A tryptophan on an exposed strand, with an arginine close by, is the most distinctive feature of this site on ferroxidase from the nematode Panagrolaimus. An antibody Fv is being fitted against it, with its heavy chain called HC and its light chain LC.

Target, ferroxidase: MLASLRPMCSQWSLFLKRSSCQITTFNQNDYERVAEDTLEHLYDYLDQLPEQVDVEPEYDCSYAMGVFTAKISNKVGTYVINKQSPNRQIWLSSPYSGPKRYDFIDKKWIYSHDNVSMHSLLQKEFEKIFGNDKIRIIQLEKDLAKRV

Starting antibody, HC then LC: VH: QVQLQQSDAELVKPGASVKISCKASGYDFTNHDMHWAKQKPEQGLEWIGYIDTKDGETKYNEKFKGKATLTADKSSSTAYMQLNSLTSEDSAVYFCKRDGFDHWGQGTTLTVSS VL: DIQMTQSPASLSVSVGETVTITCRASENIDTNLAWYQQKQGKSPQLLVYAAFVLKDGVPSRFSGSGSGTQYSLKINSLQSEDFGSYYCQHELNRTETFGGGTRLEIK

Here is the predicted structure of the unmutated complex.
Amino acid sequence: MLASLRPMCSQWSLFLKRSSCQITTFNQNDYERVAEDTLEHLYDYLDQLPEQVDVEPEYDCSYAMGVFTAKISNKVGTYVINKQSPNRQIWLSSPYSGPKRYDFIDKKWIYSHDNVSMHSLLQKEFEKIFGNDKIRIIQLEKDLAKRV
Amino acid sequence: QVQLQQSDAELVKPGASVKISCKASGYDFTNHDMHWAKQKPEQGLEWIGYIDTKDGETKYNEKFKGKATLTADKSSSTAYMQLNSLTSEDSAVYFCKRDGFDHWGQGTTLTVSS
Amino acid sequence: DIQMTQSPASLSVSVGETVTITCRASENIDTNLAWYQQKQGKSPQLLVYAAFVLKDGVPSRFSGSGSGTQYSLKINSLQSEDFGSYYCQHELNRTETFGGGTRLEIK
């Protein structure tokens, strides 16, 4: 009689000659793939954002060496989002909400102090900055969840 | 505007204890760890430890275990560091700093004098 | 524990010169490094984080570079207000580590 279980390792899995338990932990290779995917899609979206909203002339995005930057304006300042591979985290420095360290939990980058995702925070802050509801950062999170 | 306001300088005798305060304003106090650092004039900065201001979890540099005790009061948005069994080696400037890189208190000078 | 070795410990230079301060980590820190300036009697002030990202409002004569275990802060065309102390900092697992500092003095 096979039992339904989480994790996938079971007595019946061993009985069926599975030589190892299938492990669903978030390892370093998973981190590197997911973190890179996250920052690349944020860069692609935010670099093209001026096609959808009015931005100041100094608006500029870059992504290099695991560090994403988005200068919004001289008044607002700069968002920085970088990989922190030894901790398997993504770190955000927001000009409004300050530094946050995100863990990948249940297919989202979550800040443990408030349980709010990085994409949700960015969505709300960018809506406040640009004064419209055409910001679709949260869609990037939904799309990421489908790929992982 | 994020501000960290520390308590005034202290002059104390060896063997005493002191409690230094760090009052935070301009952000959600429970949303960021509070760190503490020591600076003697010619020895640079040393990290003492942090407190998770939401749940009270602490971590200390081994050098300061037993010397320093970190606490926080959420209702007043204030972090505290108590230093015990003071000696002249504890004479220094002590800083609080918010987690991240950007916000430091003004420092509290502690002088331990026999 | 990661150890940060900062050099030189002190440096005597003239206004207009170019200065480089070095920070070496005991192991790879993947650009997780900040640079601070501290004036006497004041708290440290952030200059650079993520090894090479300049904090908003910091003059462009400051720059950070490096990777792996070797990092540098460079000050081009030094100004009179640049004298003071400089520190690197690394963080891992909510634990902070400072370099020993560099005192930059007028020659």

Numbers run sequentially along each chain, so they may differ from standard antibody schemes. The tryptophan is W91 and the arginine R101. Around them lie the strand residues V67, V80, N82 and Q84, the helical pair P86 and N87, and a loop carrying Y111, H113 and D114. Every structure and outcome below is computed, not measured: complexes are predicted, then judged at the binding interface. Each step alters the best design so far, the incumbent, which at first is the starting antibody.

## Step 1: HC 52 and 100, LC 49 and 92

The changes are HC D to K at position 52 and G to W at position 100, with LC Y to T at position 49 and L to A at position 92. Together they probably make a much worse binder, so the incumbent stays. In the incumbent, D52 lies near target H113 and G100 near P99 and R101, while Y49 packs against V80 and L92 against P86. The variant settles into no reliable predicted pose, so its new contacts cannot be read. The smaller T49 and A92 may cover V80 and P86 less well.

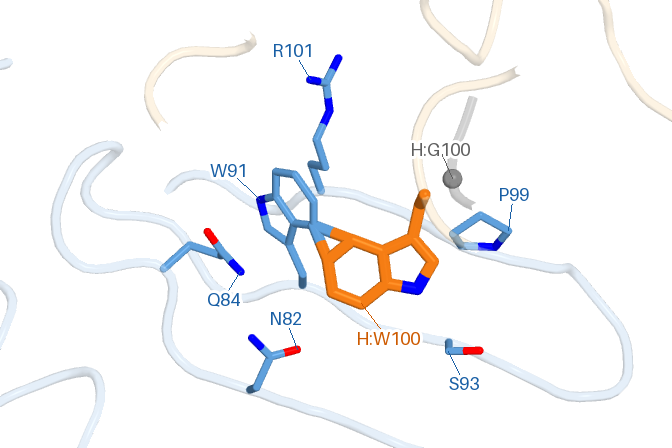
HC G to W at position 100, old side chain gray and new one orange, near target residues W91, P99 and R101 in blue. In every panel, a dashed line is a polar contact in that particular model; the text goes by what most predictions agree on, which may be fewer bonds.

## Step 2: LC 52 and 53

Two neighbors in CDR-L2 change: LC F to L at position 52 and V to G at position 53. Seemingly, the variant's predicted affinity for the target is far lower than the incumbent's, and the incumbent is kept. F52 packs on target M65 and V67, and V53 on T69 and V80. No trustworthy pose emerges for the variant. Glycine has no side chain to offer this largely nonpolar patch, a plausible part of the loss.

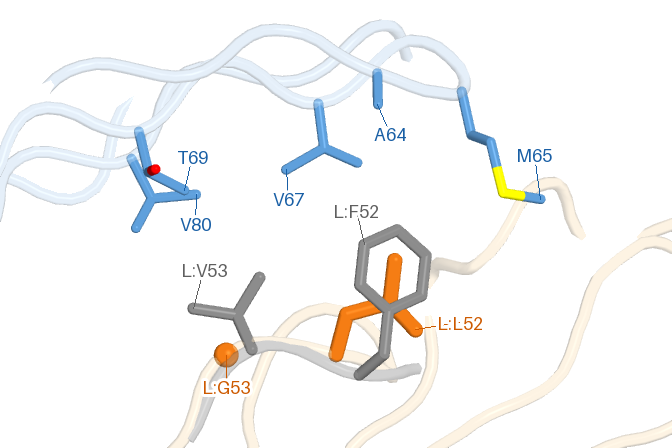
LC F to L at position 52 and V to G at position 53, laid onto the earlier design's pose, near target M65, V67, T69 and V80.

## Step 3: HC 32, LC 49

The changes are HC H to W at position 32, in CDR-H1, and LC Y to F at position 49. Predicted binding after them is weaker, and the incumbent stands. H32 hydrogen-bonds to the backbone of target S97 and P99 and packs on P99. W32 keeps the bond to P99 and packs on S97 and K100 instead. F49 still covers V80 and adds S93. Elsewhere, LC V53 loses T69 and LC E91 loses its packing on W91. The bulk of W32 may disturb the fit, though the two changes cannot be separated.

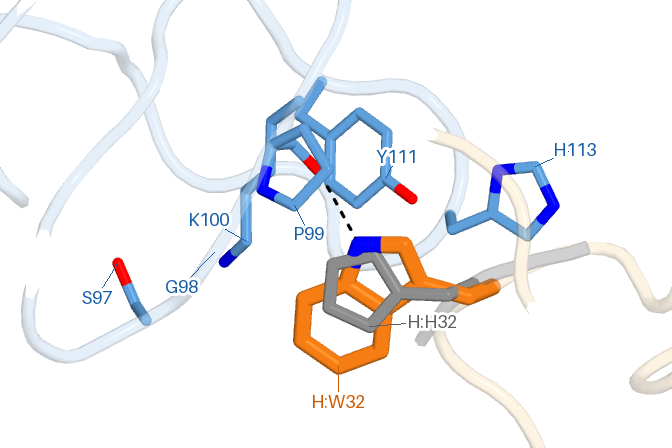
HC H to W at position 32, near target S97, P99 and K100.

## Step 4: HC 98, LC 50, 93 and 94

Here HC R becomes L at position 98, and LC takes A to L at position 50, N to L at position 93 and R to Q at position 94. The predicted consequence for complex formation is a large loss, and nothing is carried forward. Before, R98 lies near target G98 and P99, A50 packs on V67, the backbone of N93 hydrogen-bonds to N87, and R94 lies near H113. With no dependable pose afterwards, the contacts do not say which change matters.

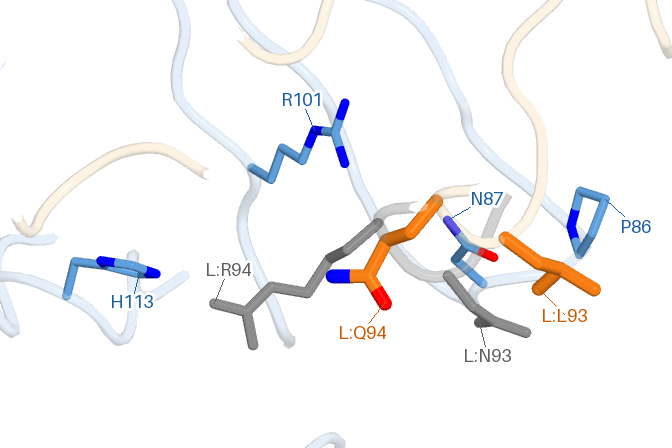
LC N to L at position 93 and R to Q at position 94, near target P86, N87, R101 and H113.

## Step 5: HC 33, LC 32, 91 and 92

The changes are HC D to N at position 33, with LC N to R at position 32, E to D at position 91 and L to I at position 92. This is probably a far worse binder, and the incumbent remains. D33 hydrogen-bonds to target H113, N32 packs on Q84 and W91, E91 packs on W91 and pairs its charge with R101, and L92 packs on P86. The variant has no settled pose. A new positive charge at LC 32, in a site that already holds R101, may be unwelcome.

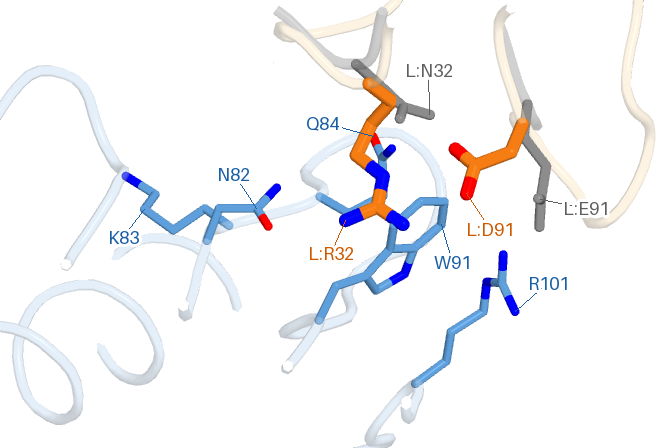
LC N to R at position 32 and E to D at position 91, laid onto the earlier design's pose, near target Q84, W91 and R101.

## Step 6: LC 53 and 94

LC V becomes S at position 53 and R becomes K at position 94. Seemingly, predicted affinity is much lower than the incumbent's, which is retained. V53 packs on target T69 and V80, while R94 lies near H113 without a firm contact. The variant's pose is again unreliable. Since K94 keeps the positive charge, the polar S53 facing V80 is the likelier problem, but the pair was not split.

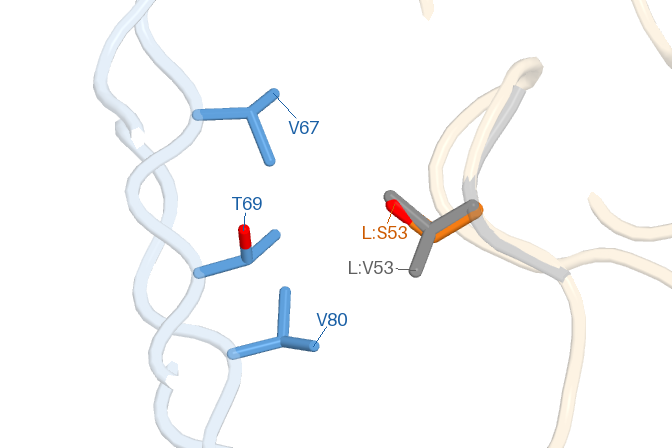
LC V to S at position 53, laid onto the earlier design's pose, near target V67, T69 and V80.

## Step 7: HC 99 and 100, LC 50 and 92

The changes are HC D to E at position 99 and G to W at position 100, with LC A to H at position 50 and L to S at position 92. Predicted binding after them is weaker, and the incumbent holds. E99 preserves D99's salt bridge with target R101, and W100 packs on W91 and P99. H50 leaves V67 for V80 and N82, adding a hydrogen bond to N82. S92, however, no longer packs on P86, perhaps because it is small and polar. The bonds from HC D33 to H113 and from the LC N93 backbone to N87 also disappear.

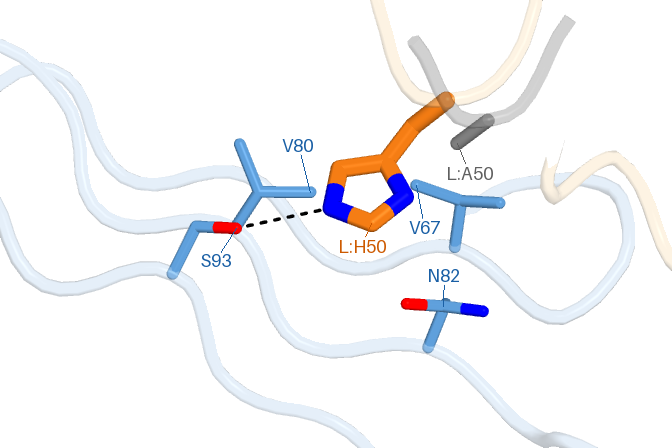
LC A to H at position 50, near target V67, V80 and N82.

## Step 8: HC 31, LC 53

HC N becomes Q at position 31, in CDR-H1, and LC V becomes W at position 53. The predicted consequence for complex formation is a large loss, so neither change is kept. N31 holds target Y111 through its backbone, and V53 packs on T69 and V80. No believable pose results. Tryptophan is far larger than valine and may not fit this patch, though Q31 changes alongside it.

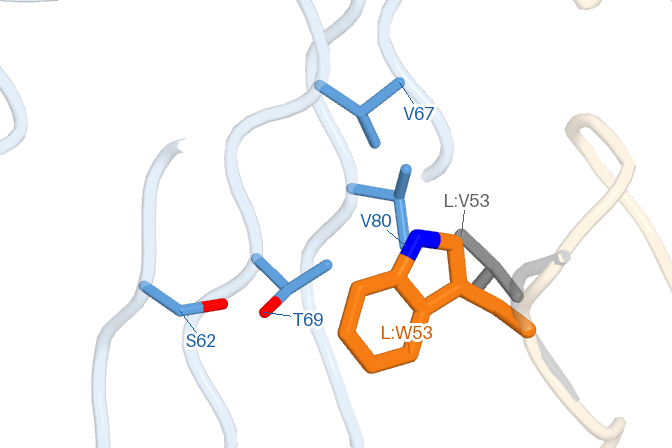
LC V to W at position 53, laid onto the earlier design's pose, near target V67, T69 and V80.

## Step 9: HC 31, LC 93

HC N again becomes Q at position 31, now with LC N to F at position 93. This is probably a better binder, and it becomes the incumbent. Q31 keeps the backbone bond to target Y111, and adds a hydrogen bond to K100 and packing on D114. F93 trades a backbone bond to N87 for packing on it, and LC L92 now touches N87 too. Glutamine's longer polar side chain may help by reaching further, but the gain belongs to the pair.

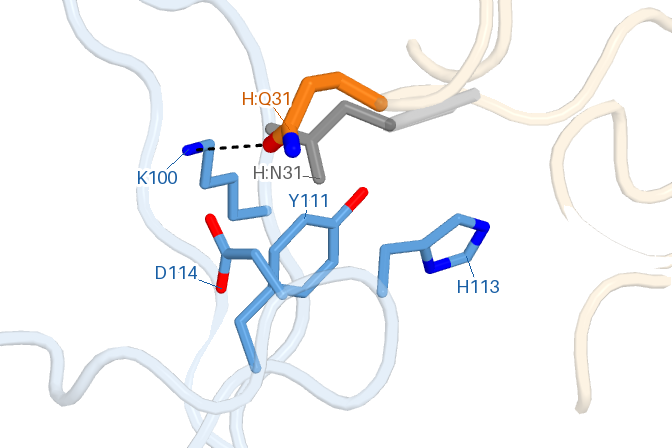
HC N to Q at position 31, near target K100, Y111 and D114.

## Step 10: LC 32 and 93

Starting from that design, LC N becomes Y at position 32 and F becomes G at position 93. Seemingly, predicted affinity is lower than the incumbent's, which stays. N32 hydrogen-bonds to target N82 and packs on Q84; Y32 keeps only the packing. G93 lies near N87 without packing on it, as expected of a residue with no side chain. Both changes give up contacts.

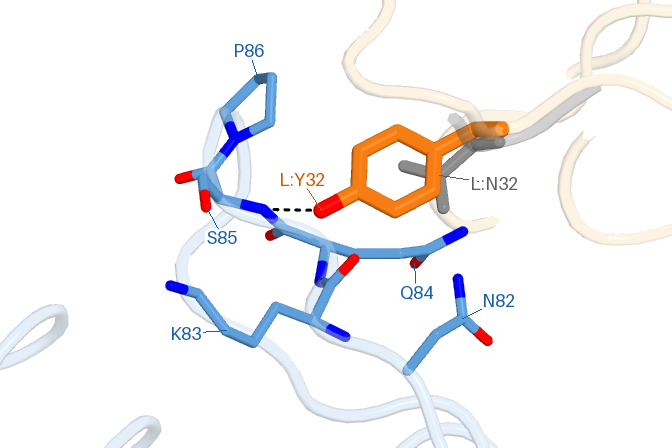
LC N to Y at position 32, near target N82, Q84 and P86.

## Step 11: HC 99, LC 92

HC D becomes Y at position 99, in CDR-H3, and LC L becomes F at position 92. Predicted binding after them is far weaker, and the incumbent is untouched. D99 forms a salt bridge with target R101; Y99 merely packs on it. F92 keeps L92's contacts with P86 and N87, while LC A50 loses V67. Losing the negative charge opposite R101 is the likeliest reason, though not an isolated one.

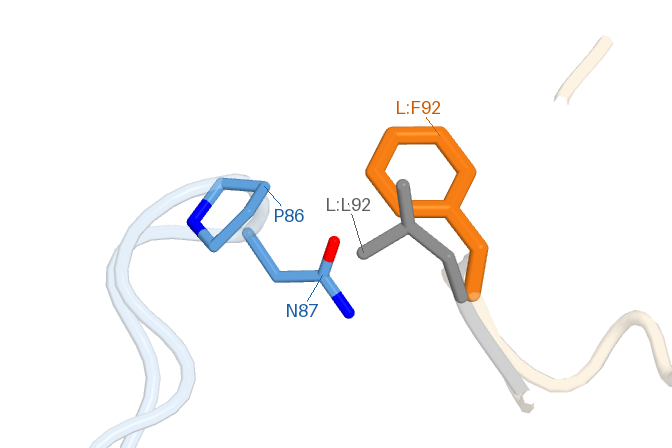
LC L to F at position 92, near target P86 and N87.

## Step 12: HC 32 and 54, LC 49 and 92

The changes are HC H to T at position 32 and K to S at position 54, with LC Y to M at position 49 and L to Y at position 92. The predicted consequence for complex formation is a loss, and the incumbent continues. T32 still packs on target P99 but drops H32's bonds to the backbone of S97 and P99. S54 gives up K54's packing on H113 and its bond to that residue's backbone. M49 keeps V80, Y92 keeps P86 but not N87, and LC E91 stops packing on W91. The shorter HC side chains probably reach too little.

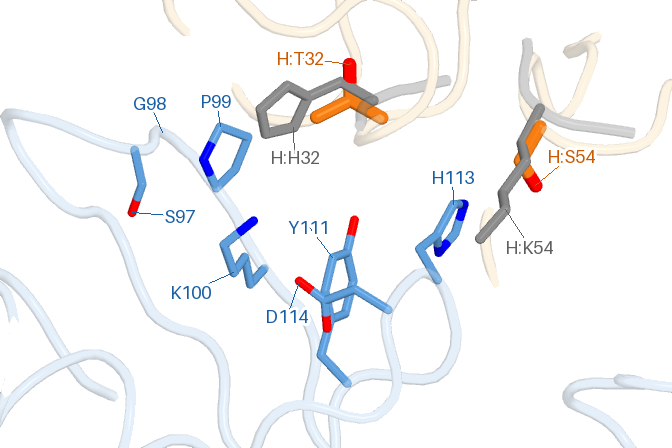
HC H to T at position 32 and K to S at position 54, near target S97, P99 and H113.

## Step 13: HC 99, LC 30

HC D becomes E at position 99 and LC D becomes G at position 30, in CDR-L1. This is probably a much better binder, and it becomes the incumbent. E99 keeps the salt bridge with target R101 and also packs on W91, which its extra length may allow. G30 gives up D30's bonds to S85, yet its neighbors gain: the backbone of I29 bonds to Q84, and T31 packs on V67 and bonds to N82. LC E91 loses its salt bridge with R101. The two changes share the credit.

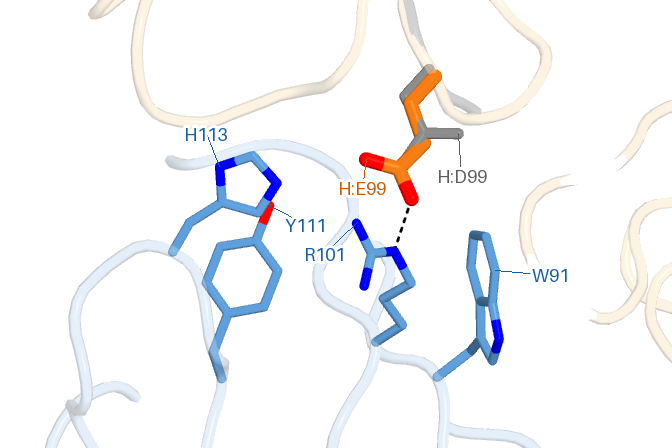
HC D to E at position 99, near target W91 and R101.

## Step 14: LC 33, 93, 95 and 96

Four LC changes come together: L to V at position 33, F to N at position 93, T to I at position 95 and E to L at position 96. Seemingly, predicted affinity is higher than the incumbent's, and the variant takes its place. N93 swaps F93's packing on target N87 for a backbone bond to it. The other three positions have no steady target contact before or after. HC D52 and LC E91 gain bonds to H113 and N87, while HC D33 loses its bond to H113 and LC L92 its packing on Q84 and N87. This exchange does not clearly explain the gain.

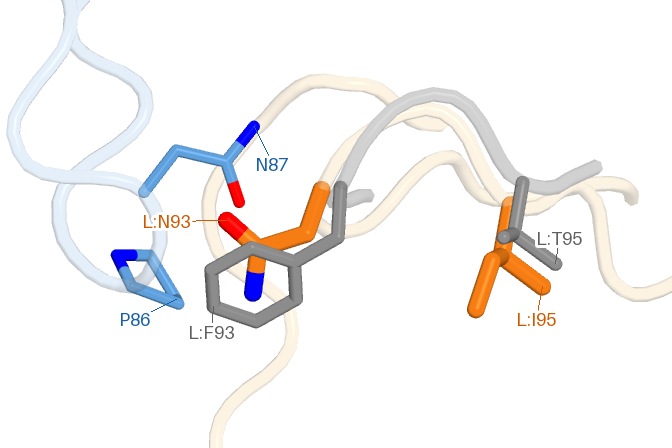
LC F to N at position 93 and T to I at position 95, near target P86 and N87.

## Step 15: HC 31, LC 93

HC Q becomes L at position 31 and LC N becomes W at position 93. Predicted binding after them is weaker, and the incumbent remains. L31 keeps the backbone bond to target Y111 but loses Q31's bonds to K100 and D114 and its packing on D114. W93 packs on N87 in place of the backbone bond, and LC E91 loses its own bond to N87. LC V53 and L92 gain some packing. Leucine's side chain cannot hydrogen-bond, which probably hurts beside K100 and D114.

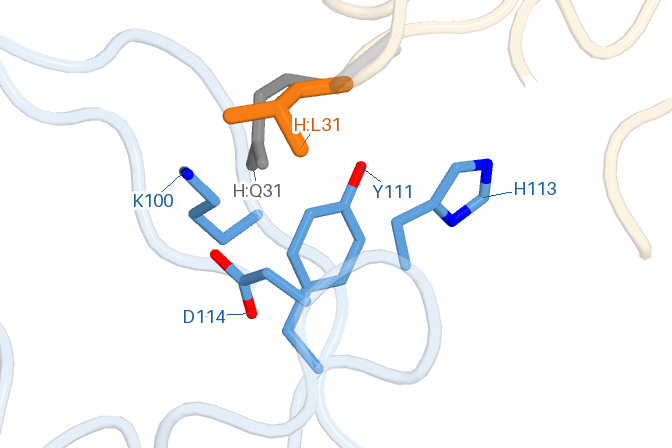
HC Q to L at position 31, near target K100, Y111 and D114.

## Step 16: LC 30 and 91

LC G becomes T at position 30 and E becomes D at position 91. The predicted consequence for complex formation is a loss, so the incumbent stands. T30 gains packing on target Q84 and P86. D91 still packs on W91, but E91's bond to N87 and its backbone bond to Q84 are gone. The backbone bond from LC I29 to Q84 and T31's bond to the backbone of K83 vanish too. Aspartate's shorter side chain may fall short of N87.

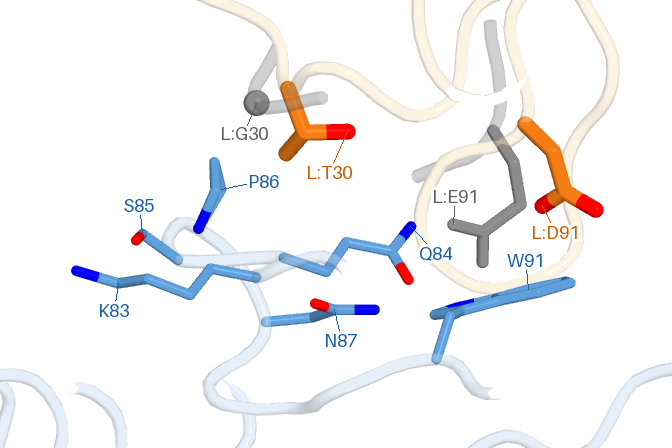
LC E to D at position 91 and G to T at position 30, near target Q84, P86, N87 and W91.

## The design that remains

The design from step 14 is the overall best, predicted to bind far better than the starting antibody. It differs by Q31 and E99 in HC, and by G30, V33, I95 and L96 in LC; LC 93 is back to its original N.

Final antibody, HC then LC: VH: QVQLQQSDAELVKPGASVKISCKASGYDFTQHDMHWAKQKPEQGLEWIGYIDTKDGETKYNEKFKGKATLTADKSSSTAYMQLNSLTSEDSAVYFCKREGFDHWGQGTTLTVSS VL: DIQMTQSPASLSVSVGETVTITCRASENIGTNVAWYQQKQGKSPQLLVYAAFVLKDGVPSRFSGSGSGTQYSLKINSLQSEDFGSYYCQHELNRILTFGGGTRLEIK

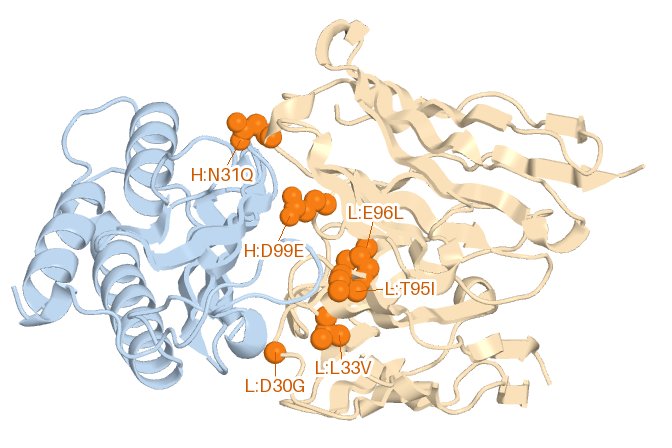
The whole final complex, target pale blue and binder pale orange, with side chains that differ from the start as orange spheres.

## What this target wants from a binder

The predictions favor an acid at HC 99, facing target R101 and W91. Glutamate is in the best design and aspartate also makes the salt bridge, whereas neutral tyrosine comes with a large loss. At HC 31 they favor a polar side chain long enough to reach K100 and D114: glutamine rather than leucine. H32 and K54 in HC look worth keeping for their bonds to the target's loop backbone.

In LC, the patch around V67 and V80 favors F52 and a mid-sized nonpolar residue at 53; glycine, serine and tryptophan there all accompany large losses. N32 suits N82 and Q84, and E91 serves W91 and N87 better than the shorter aspartate seems to. L92 covers P86, and none of its five replacements appears in an improved design, even where the contact survives. Position 93 is less settled, since both phenylalanine and asparagine appear in improved designs.

What to avoid, on these predictions, is losing the negative charge opposite R101, adding positive charge near it, or putting polar or oversized side chains against V80. Most changes were tried in company, so these are leanings, firmest where several variants agree.